# Reading a minibinder's interface with an HU protein

The starting design is a 90-residue helical minibinder that lies against an HU family DNA-binding protein from Actinomycetes, mainly by way of its first helix. All structures here are computer models, and every effect on binding is a prediction from scoring those models, not a measurement.

Target sequence: MNKRELVDAVAQGADLSKSGAESAVDAVVEAISSALANGDKVTLPGFGTFEVRERAARSGRNPQTGEAMEIAASRSAGFKPASALKQSLNG

Starting binder sequence: SPSPSEKIVIVLTMNIAAALMAEDAKKKKGEERKRYEKNAELLTNMIAAFFEGDEKAKERYRKQLEKNAKSPEEKHYVESVLILMKEFRS

Backbone model:
Amino acid sequence: MNKRELVDAVAQGADLSKSGAESAVDAVVEAISSALANGDKVTLPGFGTFEVRERAARSGRNPQTGEAMEIAASRSAGFKPASALKQSLNG
Amino acid sequence: SPSPSEKIVIVLTMNIAAALMAEDAKKKKGEERKRYEKNAELLTNMIAAFFEGDEKAKERYRKQLEKNAKSPEEKHYVESVLILMKEFRS
């Protein structure tokens, strides 16, 4: 499913014009992206939670030299499915 | 019955409808704004109760929404979510 097909499904399901549905889909993507950039979570009932997953900085070894080095902290986007969504995937 | 992928889109669309009512509240003033904000909260809570399997809570929120939704716009969002709930379980 691509963006166009998603927009069509939202337009039909929420009884919106295609342009209104496209604007809603774009706003949702922007809101989730912005919230994650701020370290905030987004929870959608029955669907799941978008969140930032963090990996702490740690000491390691340079594989080429064997010398101690610092491995930088990192962040990634994660999605934790709701139980209802997990159940739907098995239906 | 909807496929697993169709169910996912249905759930997302329920949440979009609730978010749209909350966005429309920002265009309102006074008591109408407060009513839209309250109804957006009730709609979100009804969606949550539906997926928690709490049918008593879902029905309480539905009755409150039926009483409080005054504008055609509010009634449209509530009806859309109710139809999507039926489709999800069909």

Along binder helix 1, I8 and V11 cover target F47, N15 hydrogen-bonds to the backbone of target P45, and T13 and I16 rest on the target helix that carries V10, G13 and A14. Binder helix 2 sets A48 and F51 against the target's P45 and G46 loop. From binder helix 4, H76 hydrogen-bonds to the backbone of target A14 and D15. This design is the first running best.

## 1. S80->E

What does glutamate do in place of serine in binder helix 4? S80->E scores below the starting design and is dropped. The serine only grazes target G13 and A14, and the variant cannot be placed reliably on the target. Repulsion from nearby target D15 is plausible, but there are no dependable contacts to confirm it.

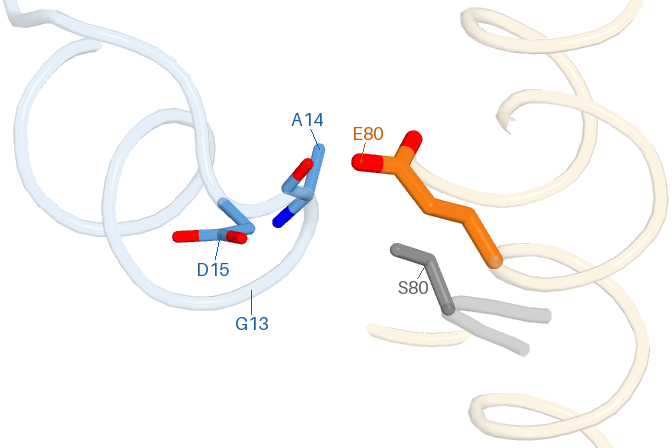
S80->E is shown beside target G13, A14 and D15, with the old side chain gray, the new one orange and target residues blue. Only one of the repeated predictions is pictured each time, with dashes for its possible hydrogen bonds; the discussion ignores those that don't recur across predictions.

## 2. V11->K

How does lysine compare with valine in binder helix 1? V11->K is predicted to impair binding, so valine stays. It lies against target G46 and F47, whereas the lysine variant has no trustworthy modelled position. A long, charged side chain probably suits this nonpolar patch poorly, since burying a charge means stripping away its water.

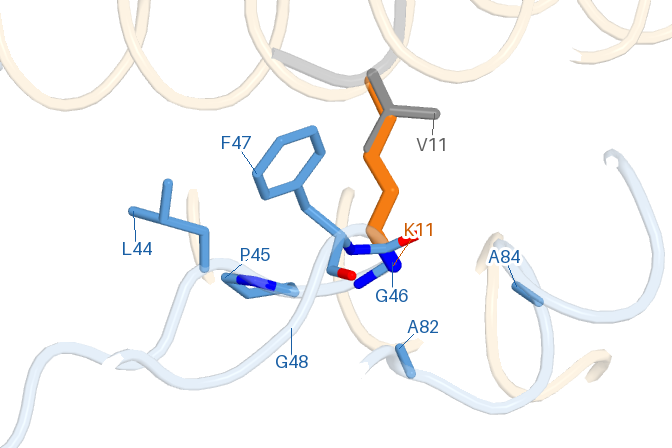
V11->K is overlaid on the earlier design's pose, near target P45, G46, F47 and A84.

## 3. S80->R

What about arginine at binder position 80? S80->R comes out ahead in the prediction and becomes the running best. Where serine hardly reaches the target, arginine hydrogen-bonds to the backbone of target G13 and lies along A14 and D15. A target helix ends here, and its free carbonyls, together with the acidic D15, likely welcome a positive side chain.

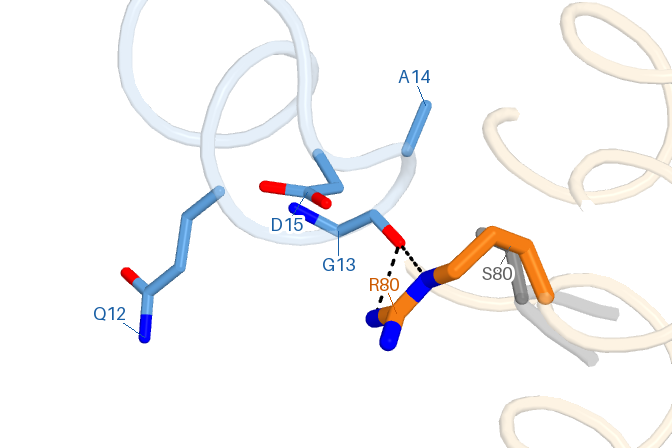
S80->R appears with target Q12, G13, A14 and D15.

## 4. A17->L

What happens when an alanine in binder helix 1 grows into leucine? With A17->L, predicted binding is much stronger, and the mutation joins R80 in the running best. Alanine has no consistent partner, while leucine reaches target A14, probably covering nonpolar surface that was left open.

Other contacts shift too. Binder H76 recovers a hydrogen bond to the target D15 backbone, one that comes and goes between models, while binder L12 and L20 lose touch with target F47 and L16, respectively.

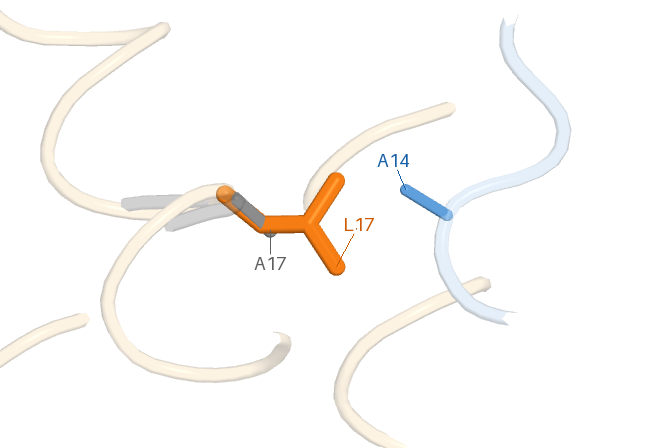
A17->L is drawn next to target A14.

## 5. I8->L

Does it matter where a side chain branches, early in binder helix 1? I8->L scores below the running best and is not kept. Either isomer touches target F47 and L85. With leucine, binder I16 picks up target V28 and binder L20 picks up target L16, but binder H76 loses its bond to the target D15 backbone. The new shape may slightly alter how the whole binder sits.

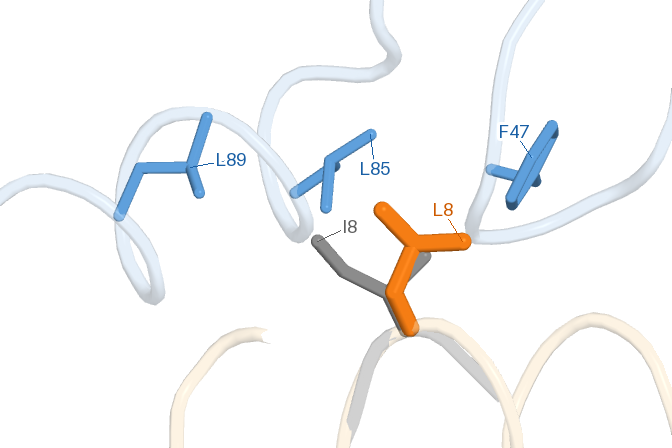
I8->L is shown among target F47, L85 and L89.

## 6. H76->M

How does methionine fare in place of histidine in binder helix 4? H76->M falls far behind in the prediction, and histidine remains. The histidine rests on target D15 and hydrogen-bonds to the backbone of target A14 and D15, while methionine merely brushes A14. Its side chain has no hydrogen-bond donor, which likely leaves this stretch of backbone without a partner from the binder.

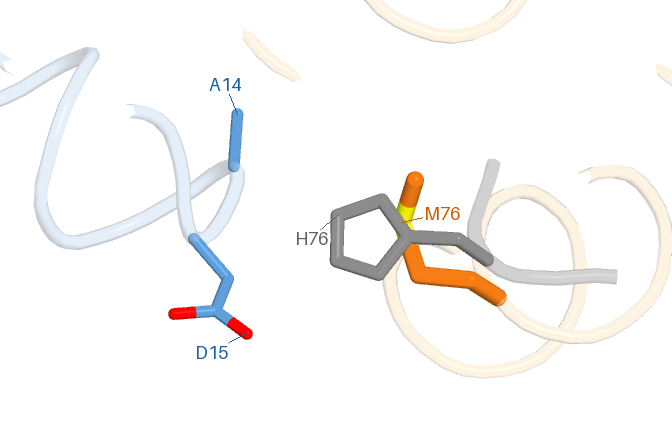
H76->M appears beside target A14 and D15.

## 7. I16->V

What comes of trimming a carbon from this isoleucine in binder helix 1? I16->V scores about level with the running best, which keeps I16. Both side chains sit against target V10. Valine is also nonpolar and branched close to the backbone, and that seems sufficient here.

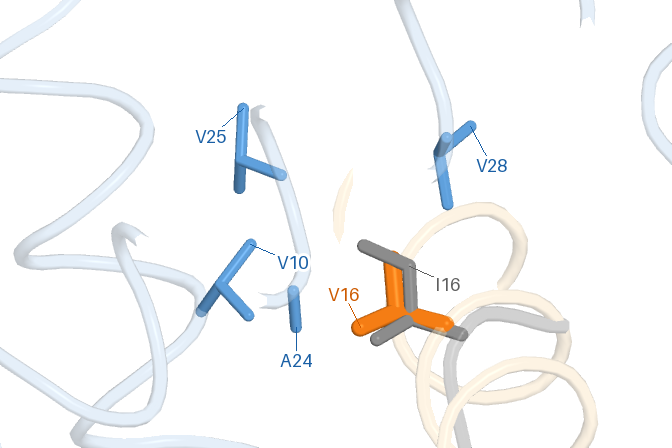
I16->V is drawn with target V10, A24, V25 and V28.

## 8. N15->I

What if the asparagine in binder helix 1 becomes isoleucine? Predicted binding is much weaker with N15->I, which is set aside. Both residues touch target L44, but only asparagine hydrogen-bonds to the backbone of target P45. A regained contact between binder L12 and target F47 does not compensate. The amide probably fastens the helix to the target loop in a way that a hydrocarbon cannot.

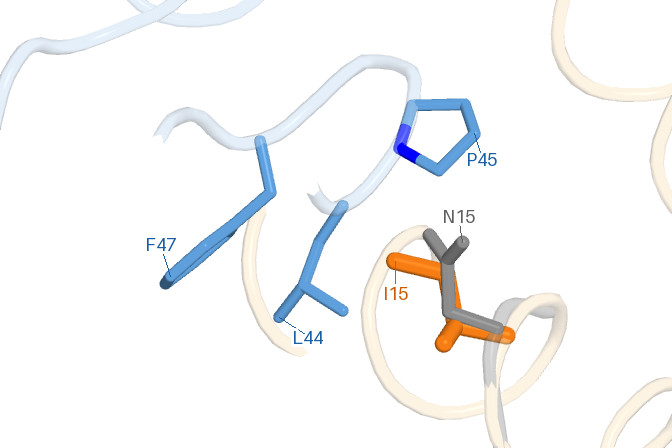
N15->I is shown near target L44, P45 and F47.

## 9. L20->F

How does an aromatic ring compare with leucine farther along binder helix 1? L20->F scores far below the running best, so leucine stays. In the running best it touches target A24, and phenylalanine reaches target L16 as well. Binder I16 also gains target V28, yet binder H76 loses its bond to the target D15 backbone. The ring may nudge the binder out of position, though these contacts do not fully explain so large a drop.

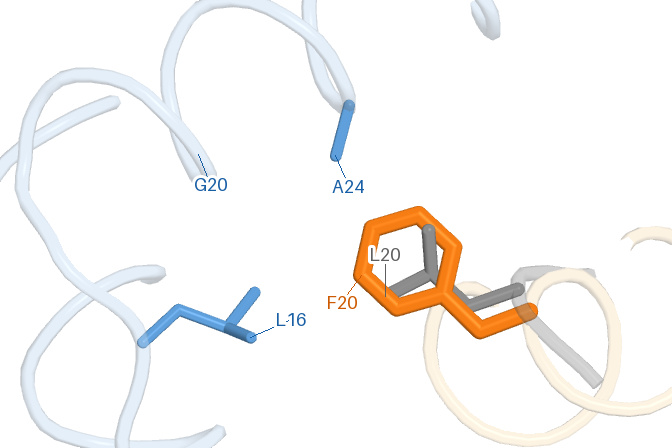
L20->F appears with target L16, G20 and A24.

## 10. P4->A

What does replacing the proline at the start of binder helix 1 do? P4->A leaves predicted binding essentially unchanged, and proline is retained. Each residue only skims target S88 and L89, so this position seems to contribute little to the interface.

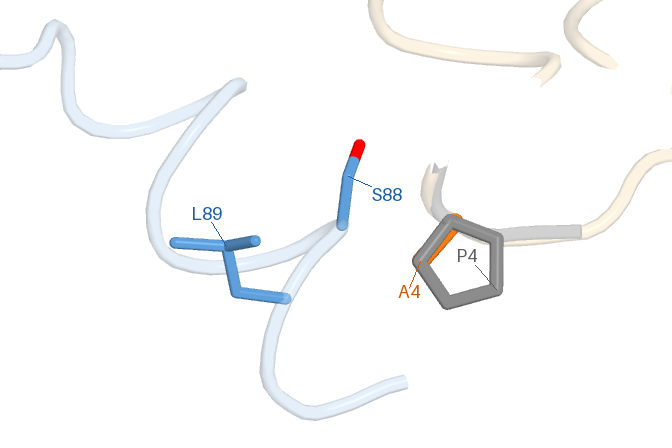
P4->A is drawn beside target S88 and L89.

## 11. H76->K

How does lysine do at binder position 76? H76->K comes out behind in the prediction and is not carried forward. Lysine still rests on target D15 and bonds to its backbone, and it adds a salt bridge to that residue. However, histidine's bond to the target A14 backbone is gone, and binder R80 slips off A14 too. Taken with the methionine result, this suggests that matching the backbone matters more here than pairing charges.

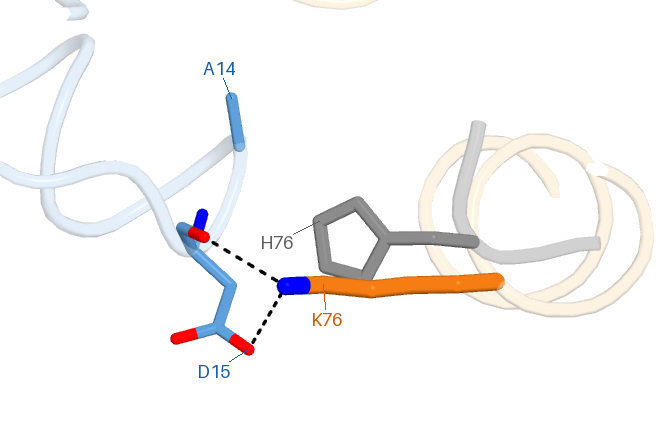
H76->K is shown with target A14 and D15.

## 12. F88->A

What follows from cutting a phenylalanine late in binder helix 4 down to alanine? F88->A is predicted to impair binding, and the ring stays. Phenylalanine makes only glancing contact with target S88, and alanine has no lasting contact at all. Binder K7 also loses its hold on target S88, so the ring may act indirectly by supporting neighboring parts of the binder.

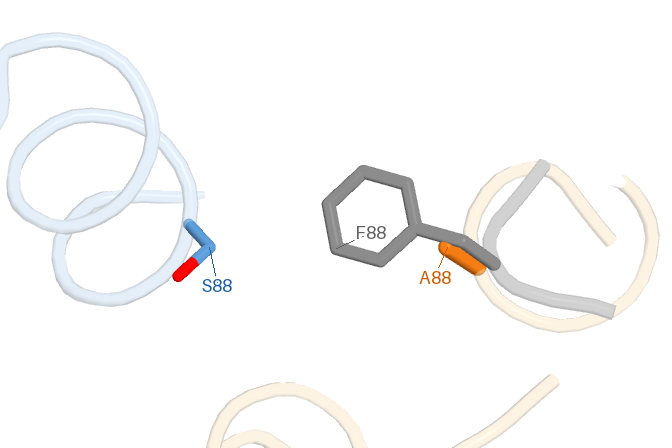
F88->A appears near target S88.

## 13. F88->I

And isoleucine at the same position? F88->I scores about the same as the running best, which keeps F88. Like alanine, isoleucine gives up the faint contact with target S88, but this time binder K7 keeps its own. A bulky nonpolar residue may be all that the supporting role requires.

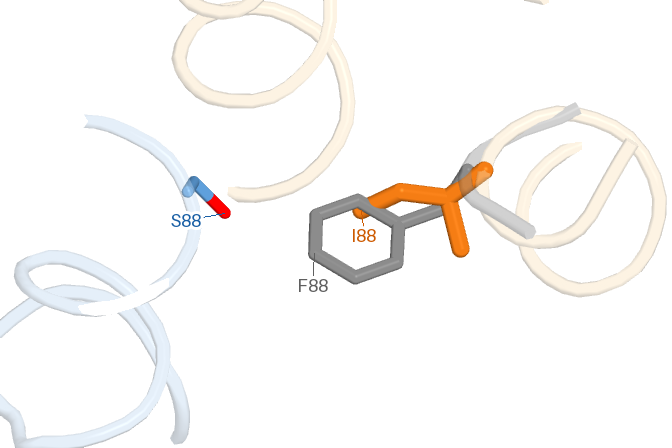
F88->I is drawn with target S88.

## 14. R80->E

What does reversing the charge at binder position 80 do? R80->E makes predicted binding much weaker and is rejected. Glutamate still lies along target A14 and D15, but it lacks arginine's bond to the target G13 backbone and brings a negative charge close to D15. Binder L20 regains target L16 without rescuing the design. Charge repulsion would fit both this result and the earlier glutamate trial.

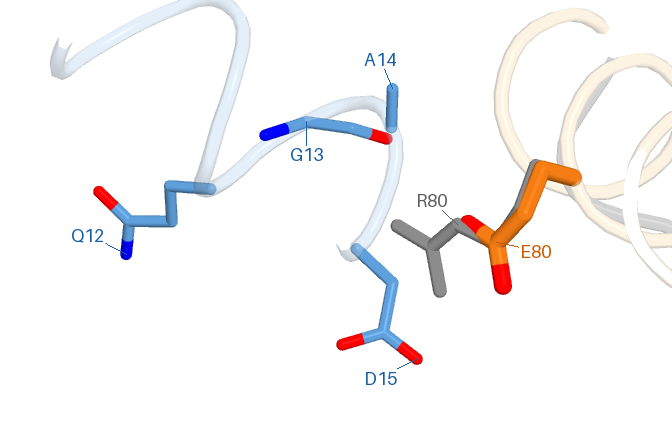
R80->E is shown beside target Q12, G13, A14 and D15.

## 15. R80->H

How does histidine compare with that arginine? R80->H roughly ties in the prediction, and the running best keeps R80. Histidine touches target D15, without arginine's contact with target A14 or its bond to the G13 backbone. That bond is apparently dispensable. Histidine's ability to take up a positive charge could help, but the contacts alone do not explain the tie.

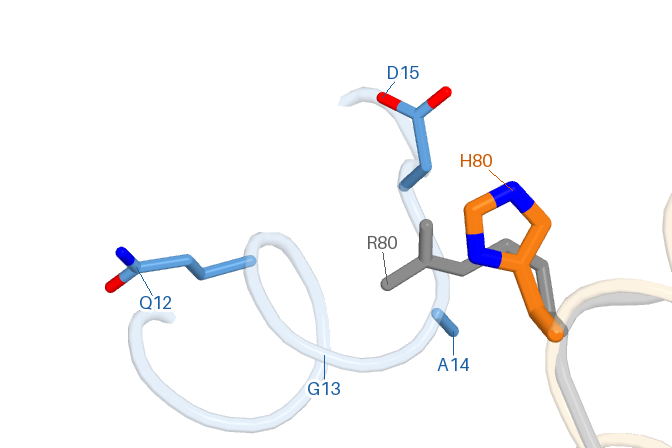
R80->H appears alongside target Q12, G13, A14 and D15.

## 16. R80->Q

Where does glutamine fall in this series? R80->Q scores below the running best, so arginine stays. Glutamine keeps the contacts with target A14 and D15 but loses the bond to target G13, while binder L12 gains target F47. Since histidine also lacks that bond, charge is a likelier explanation: neutral glutamine falls between negative glutamate and the residues that can be positive.

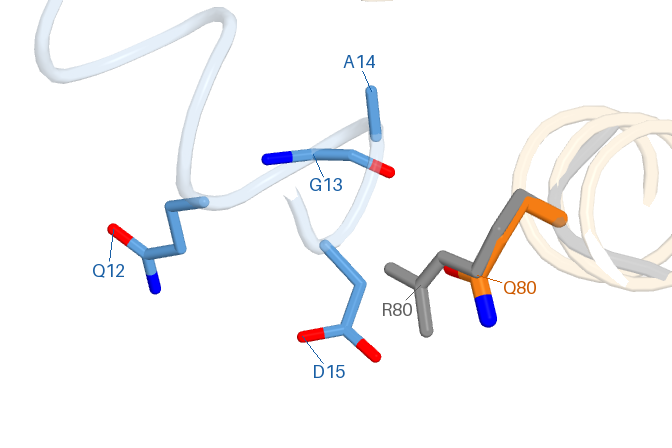
R80->Q is drawn near target Q12, G13, A14 and D15.

## 17. A19->F

What happens when phenylalanine replaces an alanine in binder helix 1? A19->F is predicted to improve binding and joins L17 and R80 in the running best. Alanine has no regular contact with the target, whereas the ring spreads over target A27, V28 and A31. Covering this nonpolar helix face probably accounts for the gain. Binder I8 also adds target L89 and binder L12 regains target F47, while binder V9 leaves target M1.

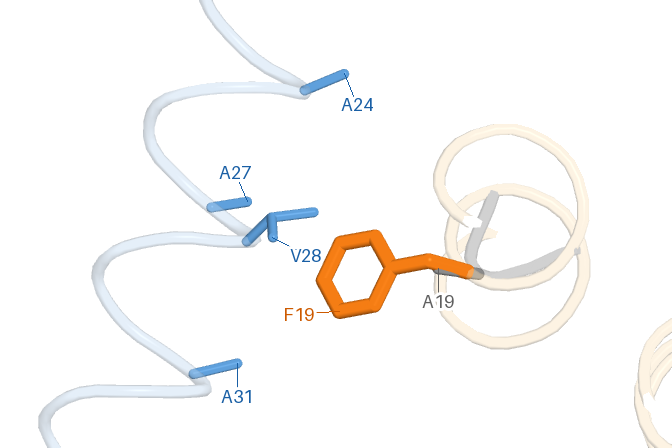
A19->F is shown with target A24, A27, V28 and A31.

## 18. T13->Y

How does tyrosine fare in place of threonine in binder helix 1? T13->Y comes out far behind in the prediction and is discarded. Threonine sits against target G13 and A14. Tyrosine instead touches target A9, V10 and G13, and hydrogen-bonds to the A9 backbone.

The effects spread widely. Binder P4 gains target S88 and binder L20 gains target L16, but binder K7 leaves target S88, binder L12 leaves target F47, and binder H76 loses its bond to the target A14 backbone. The ring is probably too large for a spot where the helices pass so closely.

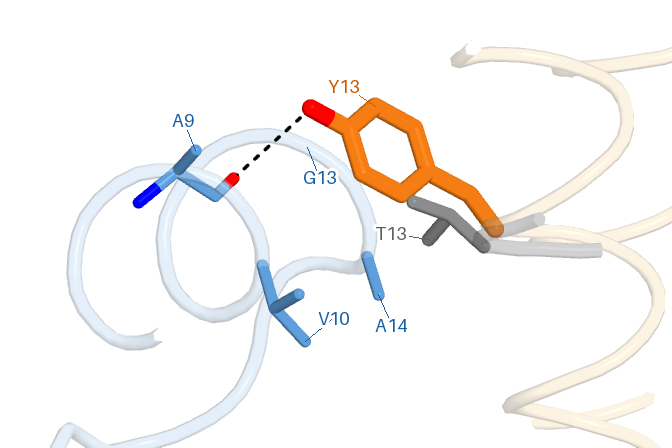
T13->Y appears with target A9, V10, G13 and A14.

## 19. I47->F

What does phenylalanine do in place of isoleucine in binder helix 2? I47->F makes no clear difference to predicted binding, and isoleucine is kept. Either side chain leans on target P45, and the ring finds no additional partner, so its extra size appears to be tolerated without benefit.

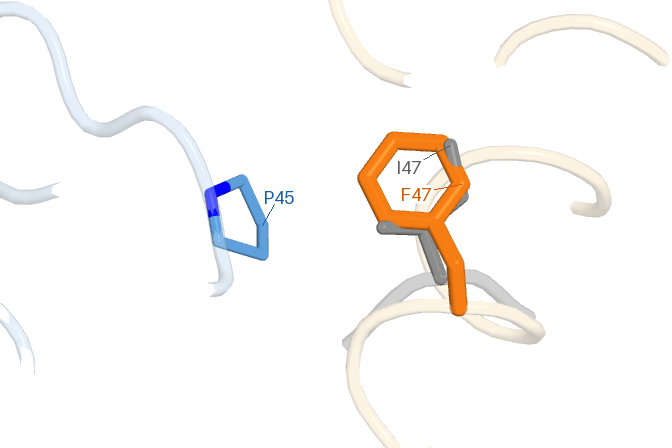
The binder's I47->F is drawn beside target P45.

## The resulting design and what the target wants

Which design stands highest overall? It is A17->L/A19->F/S80->R, which scores far above the starting design and has a confidently modelled interface.

Final binder sequence: SPSPSEKIVIVLTMNILAFLMAEDAKKKKGEERKRYEKNAELLTNMIAAFFEGDEKAKERYRKQLEKNAKSPEEKHYVERVLILMKEFRS

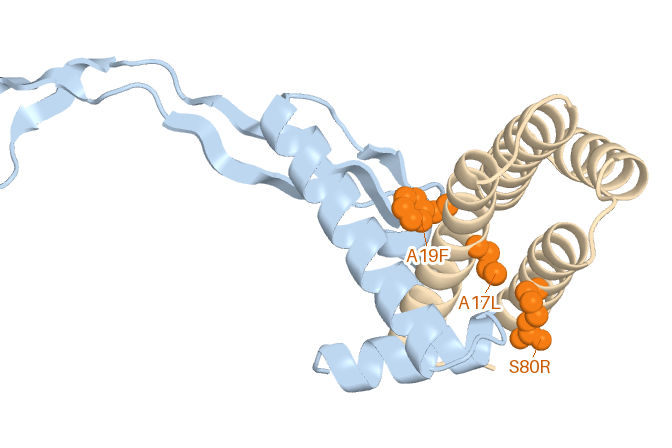
The whole final complex is shown with the target pale blue, the binder pale orange and the side chains that differ from the start as orange spheres.

The predictions favor a largely nonpolar binder helix 1 whose side chains match the available space. Binder I8, V11 and L12 gather around target F47, binder L17 covers target A14, and binder F19 lies across target A27, V28 and A31. Binder position 16 accepts isoleucine or valine, and position 13 does much better with compact threonine than with tyrosine. Outside this helix, isoleucine and phenylalanine serve about equally at binder positions 47 and 88.

They also favor polar side chains that meet the target's backbone: binder N15 at target P45, and binder H76 at target A14 and D15. Nearby, binder position 80 does best with arginine or histidine.

The predictions argue against glutamate at binder position 80, lysine at 11, leucine at 8, large rings at 13 or 20, and alanine at 88. Nonpolar replacements for binder N15 or H76 are especially costly in the models, and even a salt bridge at position 76 falls short of histidine's fit to the backbone.